Scientist: The target is the DNA mismatch repair protein MutH from Pseudomonadota: MKTLPPINKVELMKRANTLAGITIQQLASKMHVDVPESLVHAKGWFGNLLEHYLGAEAASAAKPDFINLNIELKTIPIDENGKPKESTYICVVQLDPVALSSWDNSLVKHKLTEVLWIPFEASKTIPVALRRIGTPVLWKPDTKQERQLKQDWQELCDLIVLGEIDKISSTMGSYLQIRPKAANARSLTIDKNQSSLNTFTLPRGFYLRPSFTHSIVTS

The starting nanobody, numbered sequentially along its chain, is: EVQLVESGGGLVEAGGSLRLSCVASGLSLSEFGVAWFRQVPGQEREFVSHIKRSDGSTYYADSVKGRFTISRDNAKNAMYLQMNELKPDDTAVYYCAAKGDPDADPKDDEFYDFWGQGTQVTVSS

This is the structural model for those sequences.
């Protein structure tokens, strides 16, 4: 598809709001693509479909999905009660001391500058084609949210700096957590400069907890 | 390369027992929630059992509760499914799976990150 990037937030949200309440089949028909029978082996398919529809740039970990607007696009699978069914990946955990030096320069803060959230139905009892897209939410952290994110980030990064990354539990952090990044096994890149971390078999990622993303999409 | 490899399937008479094994490489199972699913051709994949990463608590589908026991051995990077009192209805391909997200629904196969190739269990009447 040849959707041009939106020129501003008003145009982005006009496009995004057309998604509310339509089915994945209706969107896929508009985009002339087939809907997979299951997302188990098609992870990322829906996110990619949304990127093409909304005019997001080609995927790049280094750049936001809407480069000129500095906005990230994130999908949230929700259950029948509107609660998110999984945590949300934000970015890779960088083990370099510079990357761990301050919240203000952190990749997490950069990636969470402004986010377009697209919730969608993900109950197993609903065929993929019949699942509906929810109300898009354009979001920036408020003062309380950023304070908690910074606190979580600082506590987690302090453990990394102390060489205690193996003691980071996926239950640590109120909004922000660290756990192994399961998607994209081809990117099992061990930091060559940190031999004590060479026992990593998978890179780690920063994720937002479902309780936090739930509060974002219901406020 | 991440791999989960199942073994221990086979043919067994009703009332018999089997023990399935799943050995992981390329990841440490201690950092994951682990589960067994099963599938009969032409049917949807069915949740069987799960071990929660955080506290090791176990959950079972009603159809297997009391007969199946899931366990994990972190030293061997392996997990197991002990299946007792097998019934013809237990005939299926059994898959081991690992889930990195502690908050994701353990019974929903869409949220498992790594899967084995499956092992056939056939229970004759």
């Amino acid at each position: 598809m040849k959707t041009l990037p939106p020129i501003n937030k008003v145009e982005l949200m006009k496009r995004a709001n057309t998604l509310a309440g339509i089915t994945i089949q209706q969107l896929a028909s508009k985009m002339h693509v087939d809907v997979p029978e299951s997302l188990v082996h098609a992870k990322g398919w829906f996110g990619n479909l949304l990127e093409h529809y909304l005019g997001a740039e080609a995927a790049s970990a280094a750049k936001p999905d809407f480069i000129n607007l500095n906005i990230e696009l994130k999908t949230i699978p929700i259950d029948e009660n509107g609660k998110p069914k999984e945590s949300t990946y934000i970015c890779v955990v960088q083990l370099d001391p510079v990357a761990l030096s301050s919240w203000d320069n952190s990749l997490v803060k950069h990636k969470l500058t402004e986010v377009l959230w697209i919730p969608f139905e993900a109950s197993k009892t609903i065929p993929v084609a019949l699942r509906r897209i929810g109300t898009p939410v354009l979001w920036k952290p408020d003062t309380k949210q950023e304070r908690q994110l910074k606190q979580d980030w600082q506590e987690l990064c302090d453990l990394i700096v102390l060489g205690e990354i193996d003691k980071i539990s996926s239950t640590m952090g109120s909004y922000l957590q660290i756990r192994p990044k399961a998607a994209n096994a081809r990117s099992l890149t061990i930091d060559k400069n940190q031999s004590s971390l060479n026992t990593f078999t998978l890179p780690r990622g920063f994720y937002l907890r479902p309780s936090f993303t739930h509060s974002i999409v219901t406020s | 390369e991440v791999q989960l490899v199942e073994s221990g399937g086979g043919l067994v008479e009703a009332g018999g027992s089997l023990r399935l094994s799943c050995v992981a490489s390329g990841l440490s199972l201690s950092e994951f929630g682990v589960a067994w699913f099963r599938q009969v051709p032409g049917q949807e994949r069915e949740f069987v059992s799960h071990i929660k990463r955080s506290d090791g608590s176990t959950y079972y589908a009603d159809s297997v509760k009391g007969r199946f026991t899931i366990s994990r051995d972190n030293a061997k990077n392996a997990m197991y499914l002990q299946m007792n009192e097998l019934k013809p209805d237990d005939t299926a391909v059994y898959y081991c799976a690992a889930k990195g997200d502690p908050d994701a629904d353990p019974k929903d196969d869409e949220f498992y990150d790594f899967w084995g190739q499956g092992t056939q269990v056939t229970v004759s009447s």

Colleague: All structures and binding outcomes here are computed predictions, with no measurements behind them.

Scientist: Does L27V with F32L, in the binder's CDR1, disrupt association with the target?

Colleague: No, predicted association is about the same. Binder V27 still rests against target L202. Binder F32 lies against target P180 and L202, whereas the smaller leucine only grazes L202, and binder R53 loses its hydrogen bond to target S170. Smaller hydrophobic residues seem tolerable here, but the starting design remains our template.

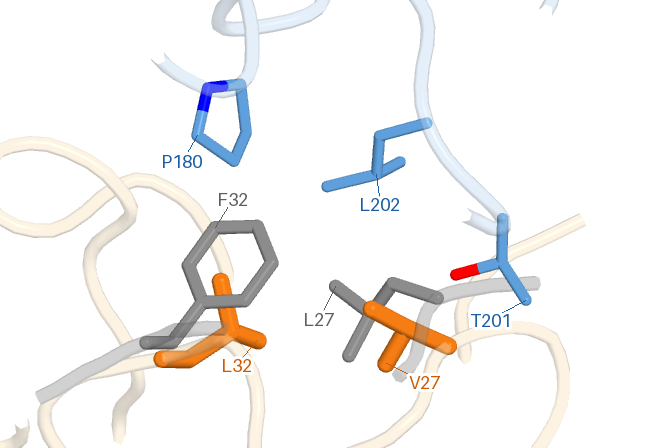
L27V and F32L near target P180, T201 and L202, with old side chains gray, new ones orange and target residues blue. These views use one predicted model apiece and draw its polar contacts as dashes; the text follows the consensus of the predictions, so the two can differ.

Scientist: Is the CDR3 mutant G100P with F111Y predicted to be the better binder?

Colleague: Yes, predicted better, and it becomes the template. Where glycine only brushes target R179, proline sits against target P180. Tyrosine keeps the ring's contacts with target K85 and E86, loses P77 and adds a hydrogen bond to E86. Binder D101 also stops crowding the like-charged target E86, and binder D108 gains a salt bridge to target K124. Proline may stiffen the loop while the hydroxyl anchors it, though their contributions can't be separated.

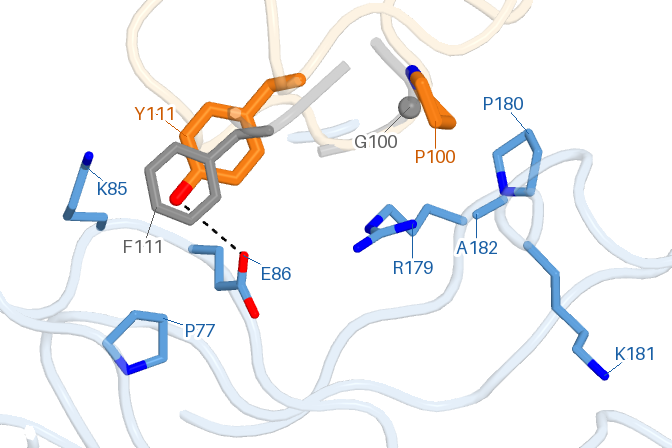
G100P and F111Y with target K85, E86, R179 and P180.

Scientist: What's the binding outcome of P100F with D103E, both in CDR3?

Colleague: A large predicted reduction, with no reliable placement of the mutant. In the template, binder P100 meets target P180, while binder D103 hydrogen-bonds to target Q177 and pairs with target R209. A bulky ring and a longer acid may not fit this stretch of loop.

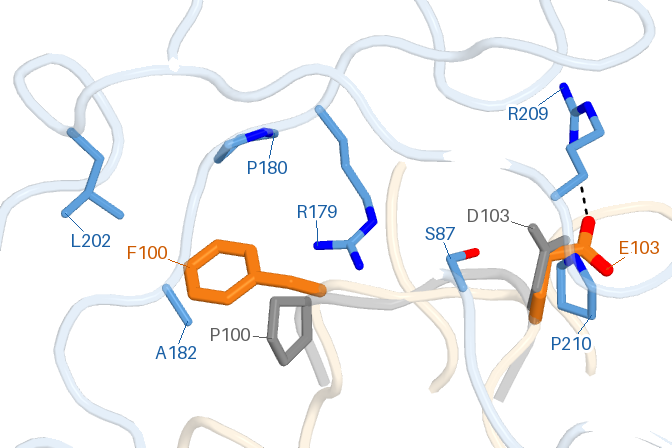
P100F and D103E with target R179, P180, R209 and P210.

Scientist: True or false: F32L with D103E would boost affinity.

Colleague: False; predicted affinity goes down. Binder L32 loses the phenylalanine's contacts with target P180 and L202. Binder E103 keeps the salt bridge to target R209 but not the bond to Q177, and neighbouring binder P102 leaves target S170. Since F32L is tolerated in the first mutant, I suspect the longer acid, although the backgrounds differ.

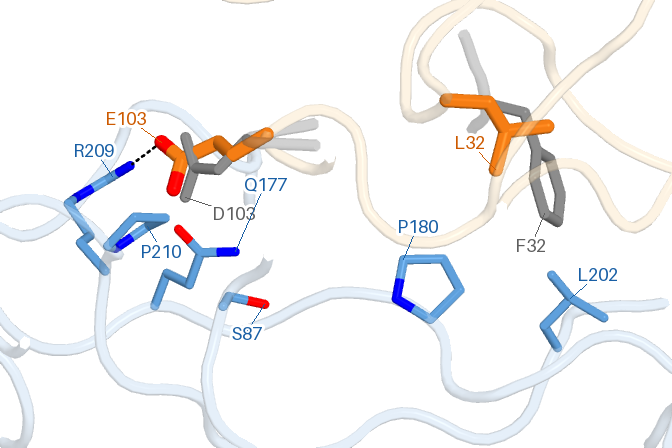
F32L and D103E with target Q177, P180, L202 and R209.

Scientist: Following D108Y and D113H in CDR3, how does the binder compare with the template?

Colleague: It is predicted to bind far worse, and its position is uncertain. The template's D108 forms salt bridges with target K85 and K124, and its D113 hydrogen-bonds to the backbone of target A183. Tyrosine can't supply the charge those lysines attract, and histidine may not reproduce the backbone bond.

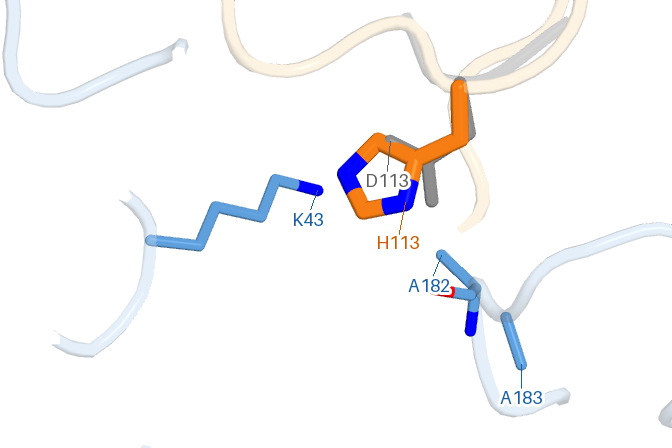
D113H with target K43, A182 and A183.

Scientist: Does P100I with Y111F disrupt association?

Colleague: Yes, modelled association weakens. Isoleucine touches target A182 as well as P180, but phenylalanine lacks the hydroxyl that bonds to target E86. The binder shifts, bringing its D101 close to that acid again, and CDR1 loses contacts, including binder E31's salt bridge to target R204. That supports keeping proline and tyrosine without showing which matters more.

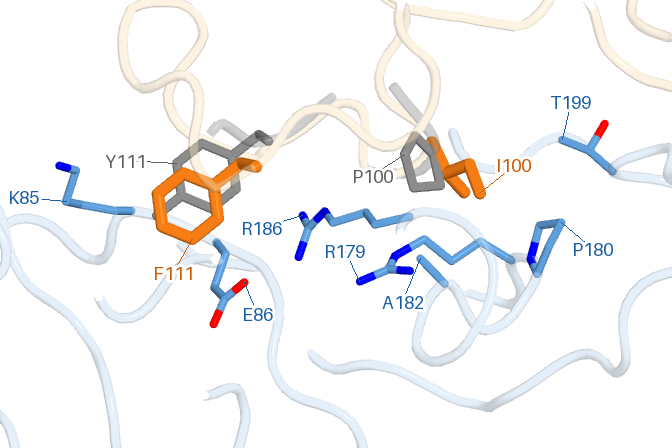
P100I and Y111F with target K85, E86, P180 and A182.

Scientist: Is Y111W with D113N predicted to be the better binder?

Colleague: No, predicted far worse, with no dependable pose to inspect. Tryptophan may be too large for the tyrosine's place against target K85 and E86. Asparagine keeps the aspartate's shape but drops its charge, which could weaken the bond to the backbone of target A183.

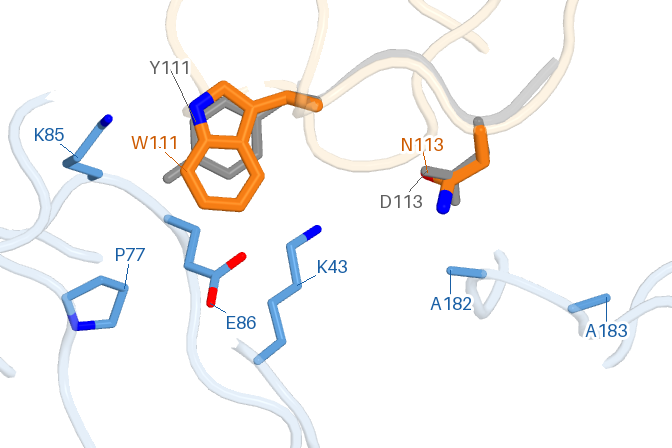
Y111W and D113N with target K85, E86, A182 and A183.

Scientist: What happens to binding with A104H and D105S, in the middle of CDR3?

Colleague: A large reduction is predicted, and the mutant can't be placed confidently. Both original residues only skim target K85, so their contacts don't explain it. Perhaps the small alanine or the aspartate helps shape the loop.

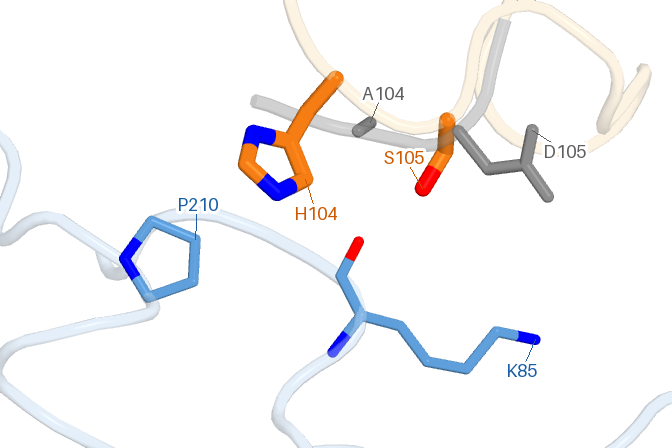
A104H and D105S laid onto the template's pose, near target K85 and P210.

Scientist: True or false: D101T with D108E, also in CDR3, would raise affinity.

Colleague: False; expected affinity falls sharply, and no clear binding arrangement emerges. The template's D101 hydrogen-bonds to both the side chain and backbone of target S87 and forms a salt bridge with target R179, which neutral threonine cannot do. Glutamate at binder position 108 keeps the charge, but its extra length may fit poorly between target K85 and K124.

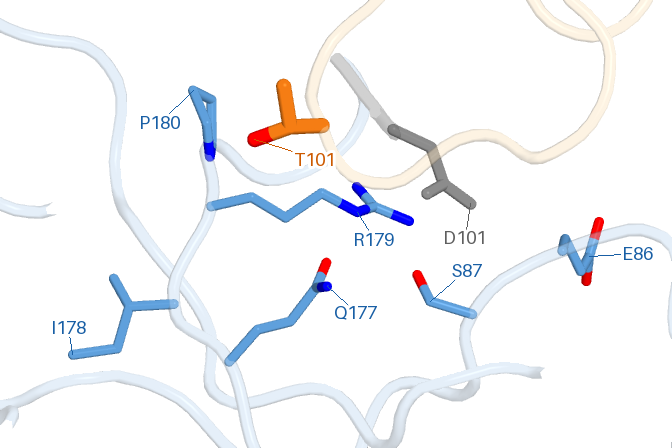
D101T laid onto the template's pose, near target E86, S87, Q177 and R179.

Scientist: With R53K in CDR2 and D101Q, how does binding compare with the template?

Colleague: It is predicted to be much worse, again without a trustworthy pose. Binder R53 bonds to the backbone of target I168 and leans on S170, which lysine may not manage. Glutamine, like threonine, removes the charge facing target R179. Both results suggest that binder D101 matters, but neither isolates it.

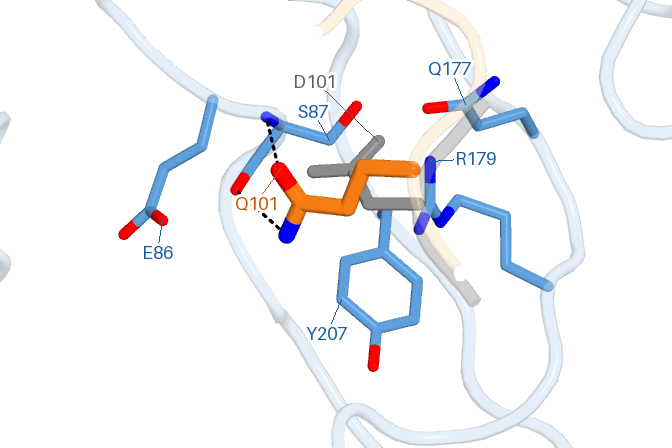
D101Q with target E86, S87, R179 and Y207.

Scientist: Does the CDR3 pair P102N and D108E disrupt association?

Colleague: Yes, severely in the prediction. Asparagine still touches target S170, as proline does. Binder E108 keeps the salt bridge to target K85 but loses K124, and binder L27 comes away from target L202. These changes seem small for such a drop, so losing proline's rigidity may contribute.

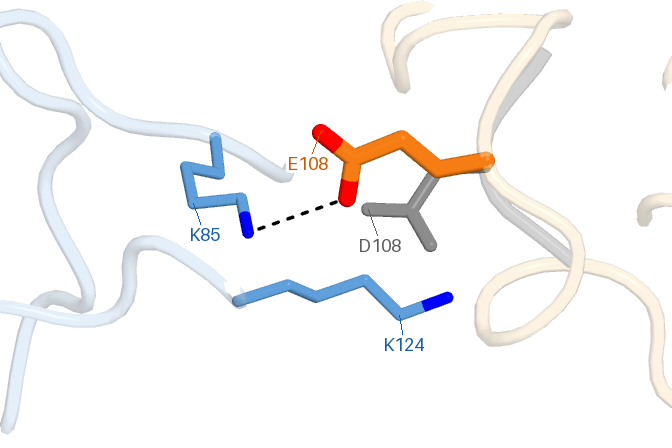
D108E with target K85 and K124.

Scientist: Is S54D in CDR2 with K99M in CDR3 predicted to bind better?

Colleague: Yes, predicted better, so both mutations join the template. Serine hardly reaches target S170, whereas aspartate nestles against S169 and S170 and hydrogen-bonds to the latter's backbone and side chain. A carboxylate is well suited to accepting both bonds. Neither lysine nor methionine at binder position 99 makes steady target contact. The new bonds are a plausible explanation, but an indirect effect of K99M remains possible.

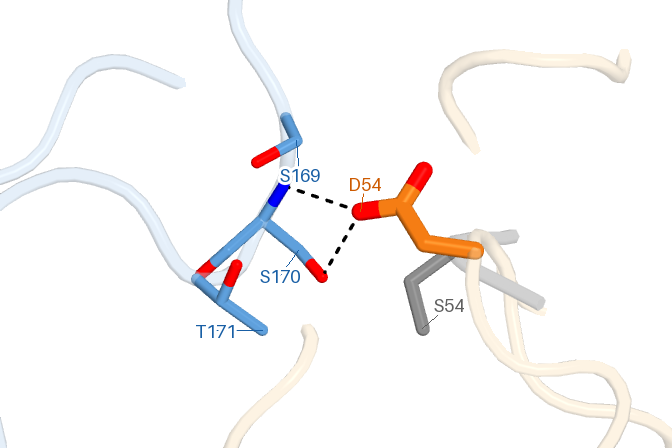
S54D with target S169, S170 and T171.

Scientist: What's the binding outcome of P100E with Y111E?

Colleague: A large predicted reduction, leaving the pose unresolved. The template's P100 now lies against target P180 and A182, a nonpolar patch that probably suits a charge poorly. Replacing binder Y111 removes the ring against target K85 and E86 and could put an acid beside E86, inviting repulsion.

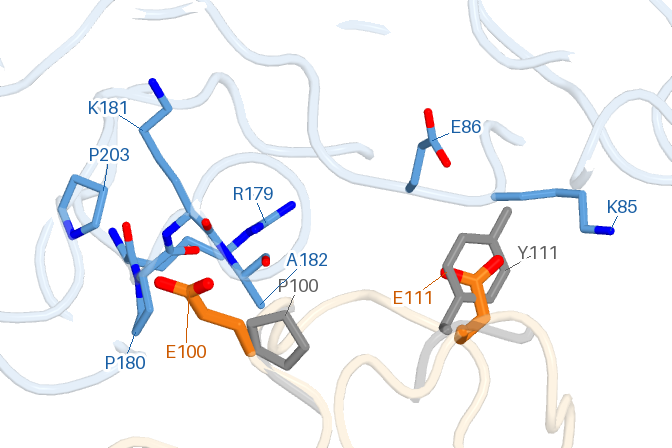
P100E and Y111E laid onto the template's pose, near target K85, E86, P180 and A182.

Scientist: True or false: P100R with D113H would boost affinity.

Colleague: False; computed affinity drops steeply. Arginine only grazes target R179 through A182, in place of proline's close packing. Histidine loses the aspartate's hold on target A182 and A183 and just brushes K43. The binder shifts, and CDR1 loses contacts with target P180, L202 and R204. A few new contacts, such as binder D54 with target T171, apparently don't compensate.

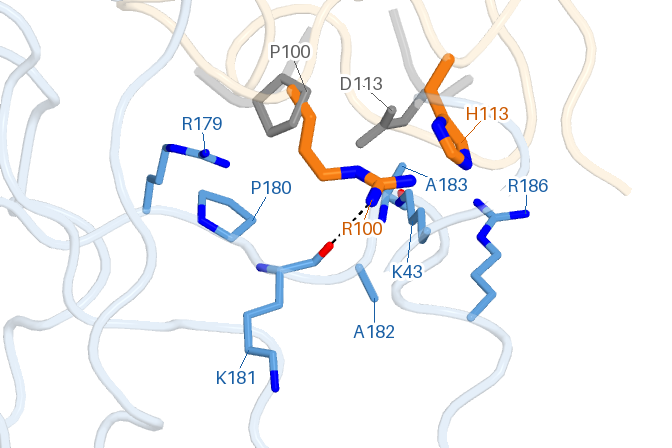
P100R and D113H with target K43, R179, P180, A182 and A183.

Scientist: Which design is best overall?

Colleague: The one carrying S54D, K99M, G100P and F111Y. It is predicted to bind far better than the start, with moderate confidence in its interface. Its sequence is: EVQLVESGGGLVEAGGSLRLSCVASGLSLSEFGVAWFRQVPGQEREFVSHIKRDDGSTYYADSVKGRFTISRDNAKNAMYLQMNELKPDDTAVYYCAAMPDPDADPKDDEYYDFWGQGTQVTVSS

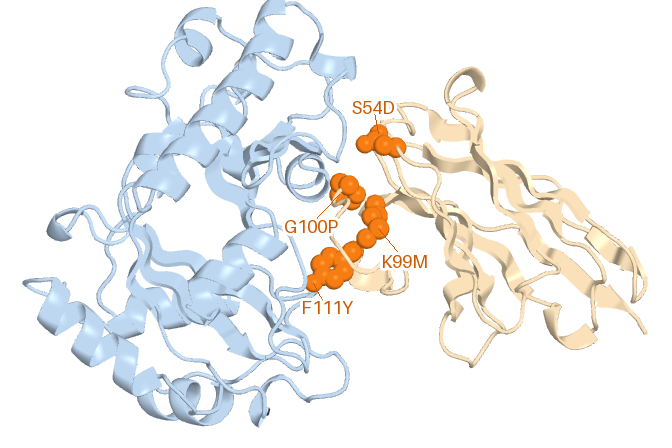
The final complex, with the target pale blue, the binder pale orange and side chains that differ from the start as orange spheres.

Scientist: So what does this target want from a binder?

Colleague: The predictions favor an interface led by CDR3, with short acids facing the target's basic residues: binder D101 at target R179 and S87, D103 at R209, D108 at K85 and K124, and D109 at K124. They also favor aspartate at binder position 113 for the backbone of target A183, compact proline at 100 against target P180 and A182, and tyrosine at 111 for packing and a hydrogen bond to target E86. Binder R53 and D54 supply hydrogen bonds along target I168 to S170, with binder P102 alongside. CDR1 adds E31 opposite target R204 and hydrophobic contact around target L202, where size seems less critical.

Because the mutations come in pairs, each position's preference is an inference. Still, the predictions argue against neutralizing or lengthening the CDR3 aspartates, putting bulky or charged residues at binder position 100, replacing its Y111, or disturbing possible loop-shaping residues such as its P102 and A104.